The target is a toxin of the RelE/ParE family, from a type II toxin-antitoxin system of Pseudomonadota.

Target sequence: MASPITVHLAEAAWNDLEDLVNFLLTQGDATAPALVDFPFDGLHVLTHQPGIGRPVDQGLRELVLHRGKSGYIVKYRYLPERAAVRVLRIRHQRQAGYTEREI

Starting minibinder, 71 residues: SEELAERVAEIADSILMPLIGEYVEAREEERRREREAESAERARREAARVLRQIISLILLYRDIRRALAAL

In silico complex, binder last:
Amino acid sequence: MASPITVHLAEAAWNDLEDLVNFLLTQGDATAPALVDFPFDGLHVLTHQPGIGRPVDQGLRELVLHRGKSGYIVKYRYLPERAAVRVLRIRHQRQAGYTEREI
Amino acid sequence: SEELAERVAEIADSILMPLIGEYVEAREEERRREREAESAERARREAARVLRQIISLILLYRDIRRALAAL
């Protein structure tokens, strides 16, 4: 049985999850899967397929998750010598941070 | 301290990631069960549709036989 990859979340990624949870707490229970399935699937798949995201910079990768016109981007670093992934951001595609990077 | 904060985050990661895995697996099982239920309902609807066609044919042929016997 292969050992899973250790996934560690940076402070900014924890902040992104906190934002998601805060939004979730304003919604009914029936909407929870629609809000968390994508980002949670993304985090989970990295425990077994750390190379699945496309390379975007030295050492940086992005896993892009789509359902229809909505999506998430998981930005992470893969550290093969440690069998580890460091998740840097978990962003909904419509968040303002993407616009600031283009400017 | 910065080192203490990082140790707490590592502990939090070690608790969070197994729970996320459990959630993902439970969601996959729930979706599988939903697909099976939808497939069964579709099969039931198709069977009902075909049965109605069979009944219609039997009754039509009965009517044809009666009409032919009257000749």

The site consisted of two target helices and an adjoining strand, Val7 to Leu9. Target Trp14, Leu17, Val21, Val36, Phe40 and Leu43 formed a hydrophobic surface, accompanied by acidic residues such as Glu11, Glu18 and Asp37. The first of the binder's two helices lay across it, running from target His8 and Trp14 to Asp37. All structures and outcomes here came from prediction, and none was measured in an experiment.

## Trial 1: Pro18Ser and Ala37Ser

With Pro18Ser and Ala37Ser, the binder ranked higher than the starting design, and both substitutions were kept. Neither position 18, in the first helix, nor position 37, in the loop, made a lasting target contact before or after. Elsewhere, binder Leu16 gained packing against target Leu9, and binder Leu57 and Ile58 against target Trp14. Removing a proline may have let the helix settle better, although the two substitutions were never separated.

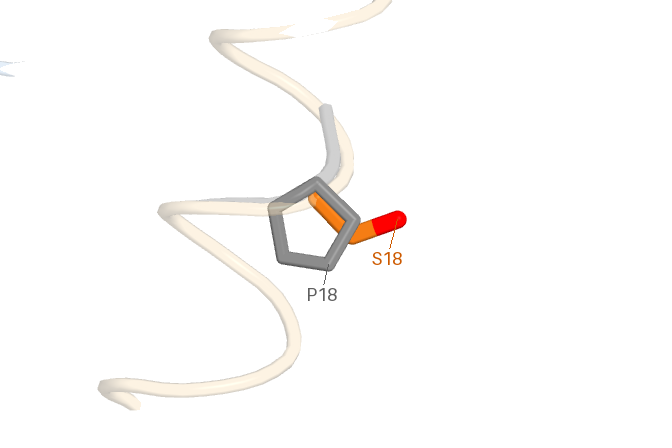
Pro18Ser, with the old side chain gray and the new one orange; target residues, blue in other close-ups, are too distant to appear. In every panel, a dashed line is a polar contact in that particular model; the description keeps to bonds found in a majority of the models.

## Trial 2: Asp13Glu and Leu51Gln

The calculation strongly disfavored Asp13Glu with Leu51Gln. Binder Asp13 had hydrogen-bonded to target His8, Trp14 and the Leu9 backbone, while Leu51, on the binder's second helix, had rested against target Val36 and Phe40. The variant could not be placed reliably. A longer acid may have strained those hydrogen bonds, or a polar glutamine may have suited the hydrophobic patch poorly.

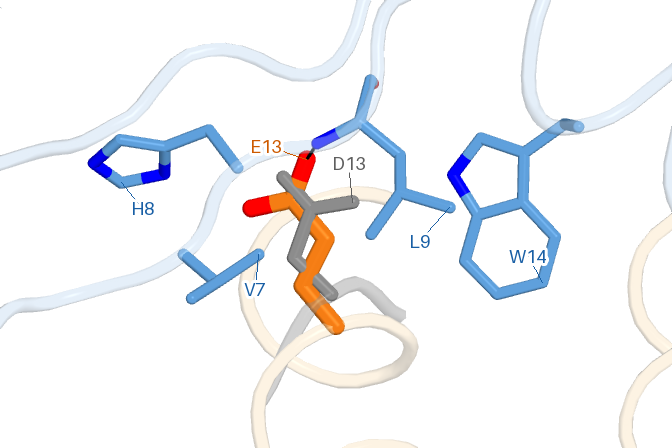
Asp13Glu beside target Val7, His8, Leu9 and Trp14.

## Trial 3: Leu16Phe and Arg65Gly

Leu16Phe with Arg65Gly ranked lower than the best design so far. The phenylalanine kept leucine's contacts with target Leu9 and Trp14 and added Leu17, Phe40 and Leu43, but binder Met17 and Ile20 lost touch with that same Leu43. Glycine gave up the arginine's salt bridges to target Glu11 and Glu18 and its hydrogen bond to Asn15. Either crowding by the ring or the loss of the arginine could have been responsible.

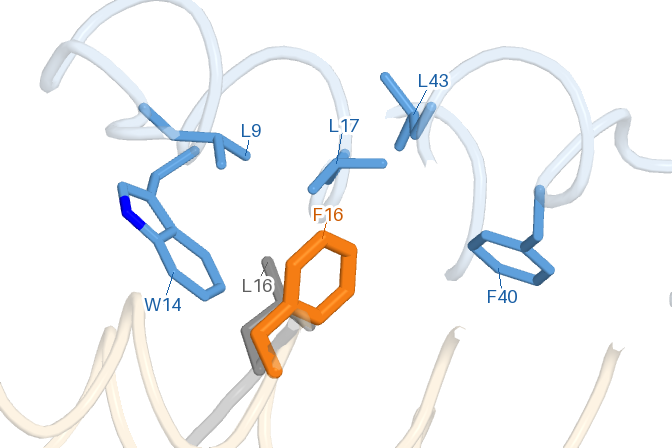
Leu16Phe among target Leu9, Trp14, Leu17, Phe40 and Leu43.

## Trial 4: Asp13Asn and Glu28Arg

The design carrying Asp13Asn and Glu28Arg was predicted to bind much more tightly and became the best design so far. Asn13 retained the hydrogen bonds to target His8 and the Leu9 backbone, and packed against Trp14 where aspartate had hydrogen-bonded to it. Arg28 only grazed target His44, and Glu28 had had no stable partner. Both substitutions made the binder less negative, which plausibly suited this acidic site, but this trial alone could not apportion the gain.

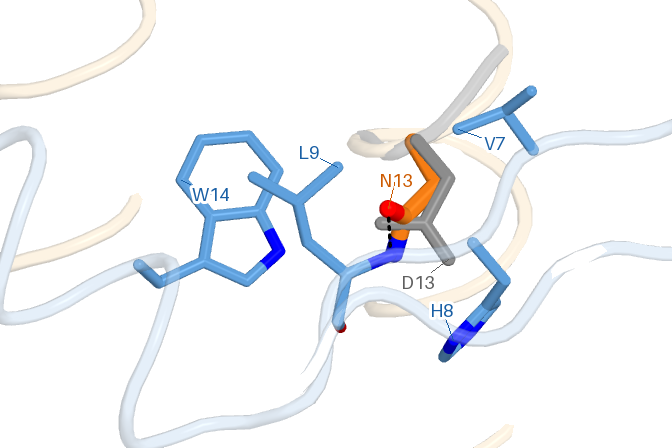
Asp13Asn with target Val7, His8, Leu9 and Trp14.

## Trial 5: Ala12Ser

Ala12Ser, made alone, was predicted to bind worse. Both side chains lay against target Trp14, so the contacts offered no explanation. Perhaps the hydroxyl was costly to bury against the indole ring, or serine supported the first helix less well than alanine.

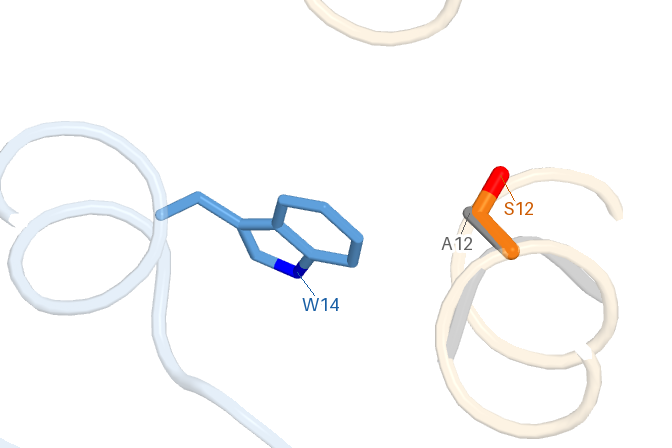
Ala12Ser next to target Trp14.

## Trial 6: Ser39Glu

Ser39Glu ranked far higher and was carried forward. Neither serine nor glutamate at this position, early in the binder's second helix, contacted the target consistently, so the effect was presumably indirect. Glutamate often stabilizes the first turn of a helix and can pair with nearby arginines, but that remains a conjecture here.

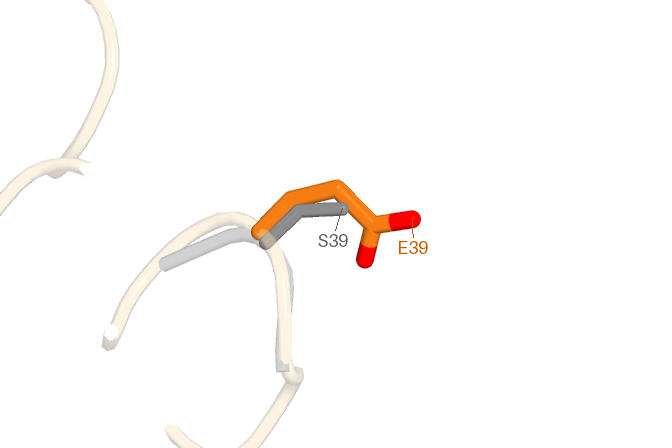
Ser39Glu, with no target residue near enough to be shown.

## Trial 7: Met17Asp and Arg62Pro

Predicted binding became much weaker with Met17Asp and Arg62Pro, and no dependable arrangement of the complex emerged. Binder Met17 had nestled against target Val7 and Leu43, and binder Arg62 had formed a salt bridge with target Glu18. A carboxylate on a hydrophobic patch and a proline within the second helix were both likely liabilities.

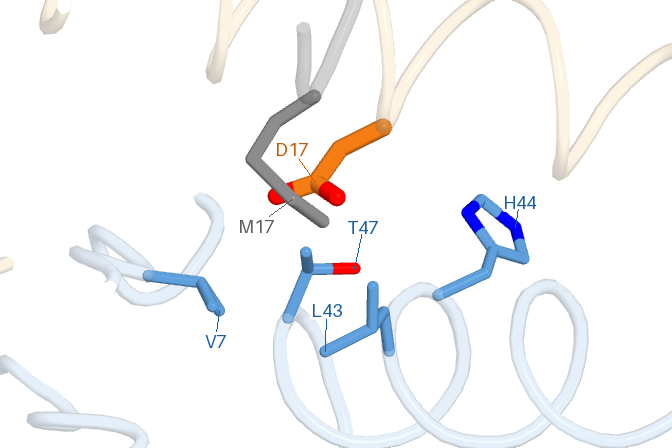
Met17Asp, overlaid on the earlier design's pose, with target Val7, Leu43, His44 and Thr47.

## Trial 8: Asn13Glu and Tyr61Val

Asn13Glu together with Tyr61Val ranked far lower. Glu13 still hydrogen-bonded to target His8 and the Leu9 backbone, and Val61, like the tyrosine, touched target Trp14. Binder Arg65 also reached Trp14, but binder Ile58 lost target Trp14 and Glu18, and binder Leu16 lost target Leu9. The restored negative charge, or looser packing around the smaller valine, may have accounted for the drop.

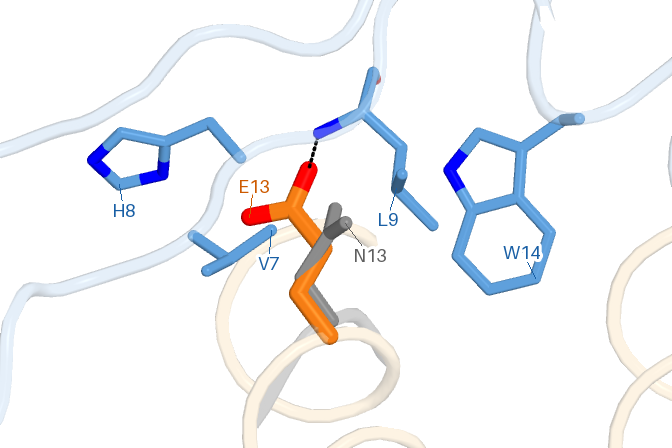
Asn13Glu alongside target Val7, His8, Leu9 and Trp14.

## Trial 9: Glu10Phe and Leu16Glu

The combination of Glu10Phe and Leu16Glu was heavily disfavored by the calculation, which left the binder's placement uncertain. Binder Glu10 had merely brushed target His8, whereas Leu16 had packed against target Leu9 and Trp14. Burying a charge at position 16 seems the likelier cause, though the new phenylalanine cannot be excluded.

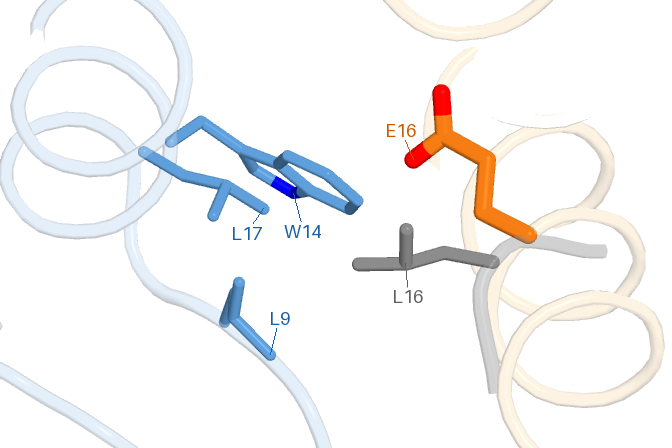
Leu16Glu near target Leu9, Trp14 and Leu17.

## Trial 10: Arg27Lys and Arg62Tyr

With Arg27Lys and Arg62Tyr, the design was predicted to bind far worse. Lys27 kept neither the arginine's packing against target Pro33 nor its salt bridge to Asp37, and binder Arg31 lost its own bridge to Asp37. Tyr62 still lay against target Glu18 but could not pair with its charge. A new bridge from binder Arg65 to target Glu11 apparently did not offset these losses.

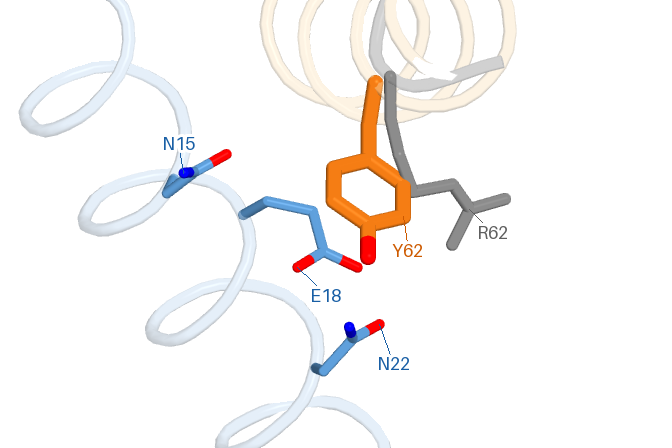
Arg62Tyr with target Asn15, Glu18 and Asn22.

## Trial 11: Met17Arg and Arg27Asp

Met17Arg with Arg27Asp ranked far below the best design so far and yielded no trustworthy model of the complex. Judging from the earlier structure, Arg17 would have brought a charge to target Val7 and Leu43, while Asp27 would have turned attraction to target Asp37 into repulsion. Either might have been enough.

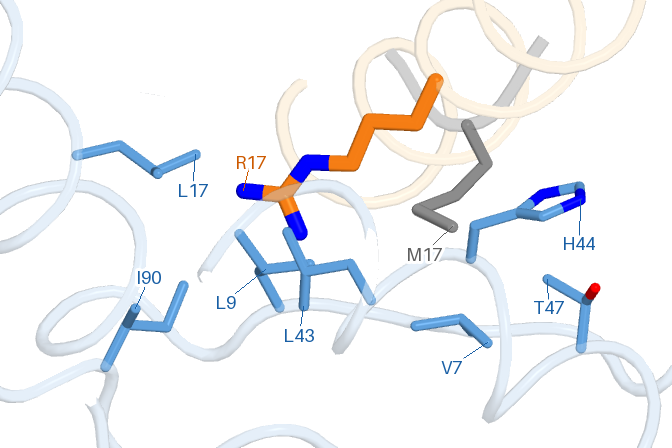
Met17Arg, superposed on the earlier design's pose, with target residues including Val7, Leu9, Leu43 and His44.

## Trial 12: Asn13Asp

The reversion Asn13Asp was predicted to bind much more weakly. Aspartate kept the hydrogen bonds to target His8 and the Leu9 backbone, and regained the one to Trp14 while losing the packing against that ring. This single substitution showed that asparagine mattered in its own right, supporting its part in trial 4. A neutral amide is probably cheaper than a carboxylate to bury here, even with the hydrogen bond to Trp14 forgone.

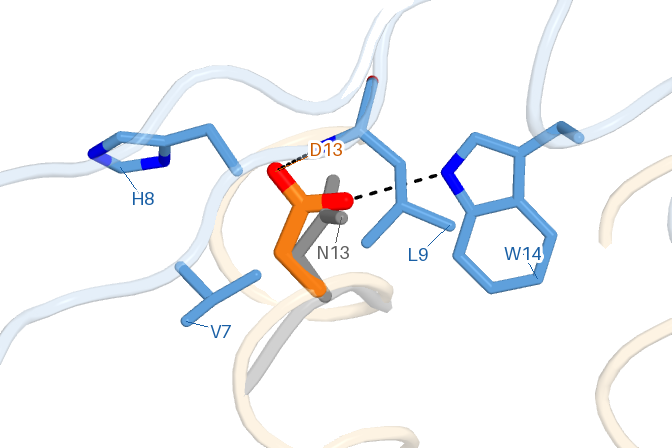
Asn13Asp facing target Val7, His8, Leu9 and Trp14.

## Trial 13: Ile54Phe

Ile54Phe, in the second helix, ranked far lower. Isoleucine had touched target Phe40, and the ring extended to Leu17 and Val21 as well. Other contacts shifted: binder Asn13 gained a hydrogen bond to the target Val7 backbone but stopped packing against Trp14, and binder Arg27 left target Pro33. The added bulk may have pushed the first helix out of its preferred seat.

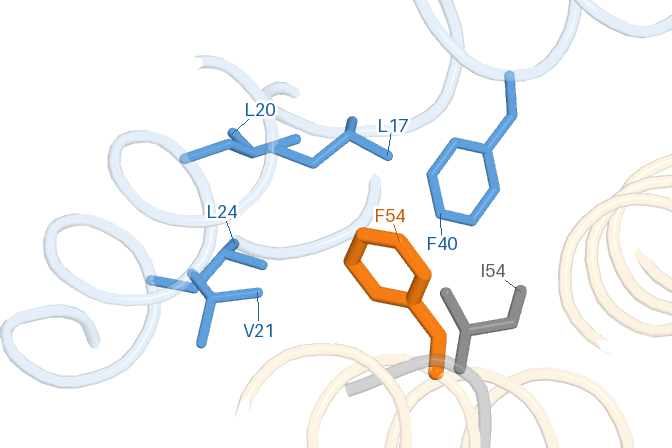
Ile54Phe amid target Leu17, Leu20, Val21, Leu24 and Phe40.

## Trial 14: Arg27Lys and Ile58Leu

Arg27Lys paired with Ile58Leu was strongly disfavored by the calculation. This time Lys27 held the salt bridge to target Asp37, although it again lost Pro33. Leu58 preserved the packing against target Trp14, Leu17 and Val21 but no longer reached Glu18. Such small changes explained the large drop only in part, suggesting that exact side-chain shape mattered at one or both positions.

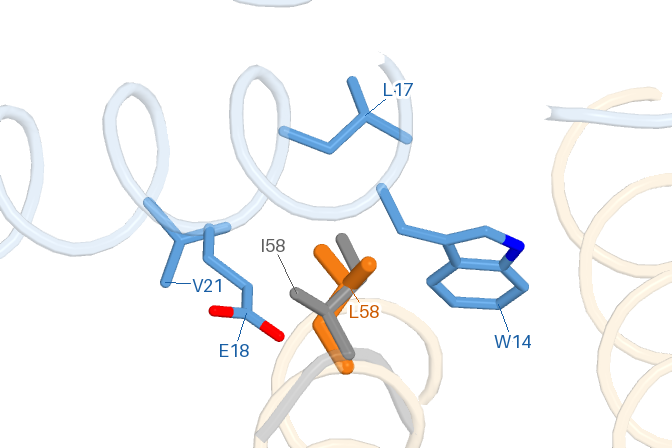
Ile58Leu against target Trp14, Leu17, Glu18 and Val21.

## Trial 15: Tyr61Gly and Arg65Phe

Introducing Tyr61Gly and Arg65Phe made predicted binding much worse. Glycine left almost nothing of the tyrosine's contact with target Trp14. Phe65 leaned on target Glu11 and Trp14 but gave up the arginine's hydrogen bond to Asn15, and binder Asn13, Leu16 and Ile20 each lost some packing. A ring one turn along seemingly could not stand in for Tyr61, and glycine may also have loosened the helix.

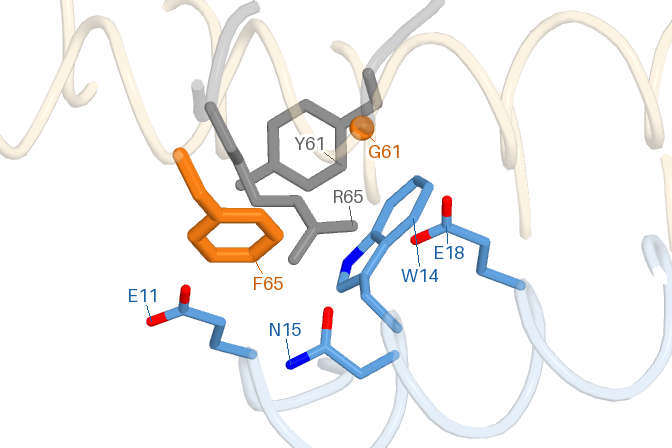
Arg65Phe and Tyr61Gly with target Glu11, Trp14, Asn15 and Glu18.

## Trial 16: Tyr23Arg

Tyr23Arg ranked far lower, with no well-defined position for the binder. From the first helix, the tyrosine had packed against target Val36 and Phe40 while hydrogen-bonding to Asp37. Arginine could in principle have paired with that aspartate, but it was probably a poor replacement for the ring on the hydrophobic surface.

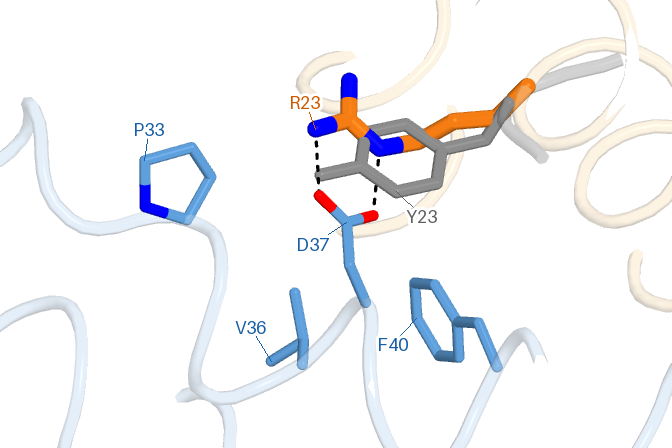
Tyr23Arg beside target Pro33, Val36, Asp37 and Phe40.

## What the predictions favored

The best design overall came from trial 6 and ranked far higher than the start. It carried Asp13Asn, Pro18Ser, Glu28Arg, Ala37Ser and Ser39Glu.

Final sequence: SEELAERVAEIANSILMSLIGEYVEARREERRRERESEEAERARREAARVLRQIISLILLYRDIRRALAAL

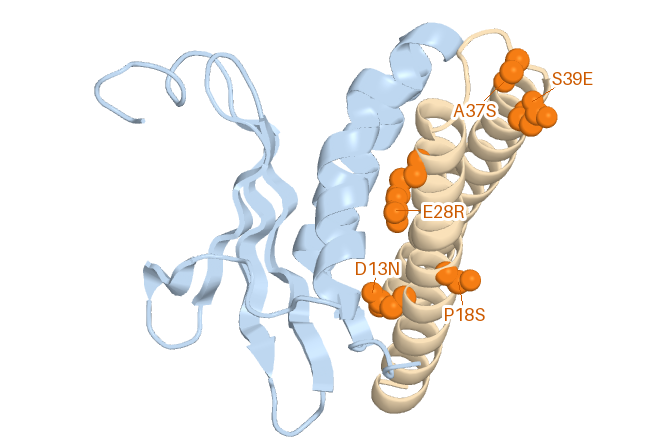
The final complex, with the target pale blue, the binder pale orange and the side chains that differ from the start as orange spheres.

The predictions favored a closely fitted hydrophobic face. Binder Ala12, Leu16, Ile58 and Tyr61 surrounded target Trp14; binder Ile20, Tyr23, Val24, Leu51 and Ile54 covered target Phe40; binder Met17 met target Val7 and Leu43; and binder Ile55 and Leu59 met target Val21. Single substitutions supported small, nonpolar alanine over serine at position 12, aromatic tyrosine over arginine at 23, and isoleucine over the bulkier phenylalanine at 54.

Among polar positions, the calculation preferred neutral asparagine at 13, hydrogen-bonded to the target strand, and glutamate at 39, away from the interface. It also favored designs retaining binder Arg27 and Arg31 opposite target Asp37, Arg62 opposite target Glu18, and Arg65 beside target Asn15, although no arginine was tested alone.

The predictions argued against an acid at position 13 and, on the evidence of paired substitutions, against charged or polar groups at 16, 17 and 51 and glycine or proline in the second helix. Larger side chains that simply touched more of the target were no guarantee of a higher rank.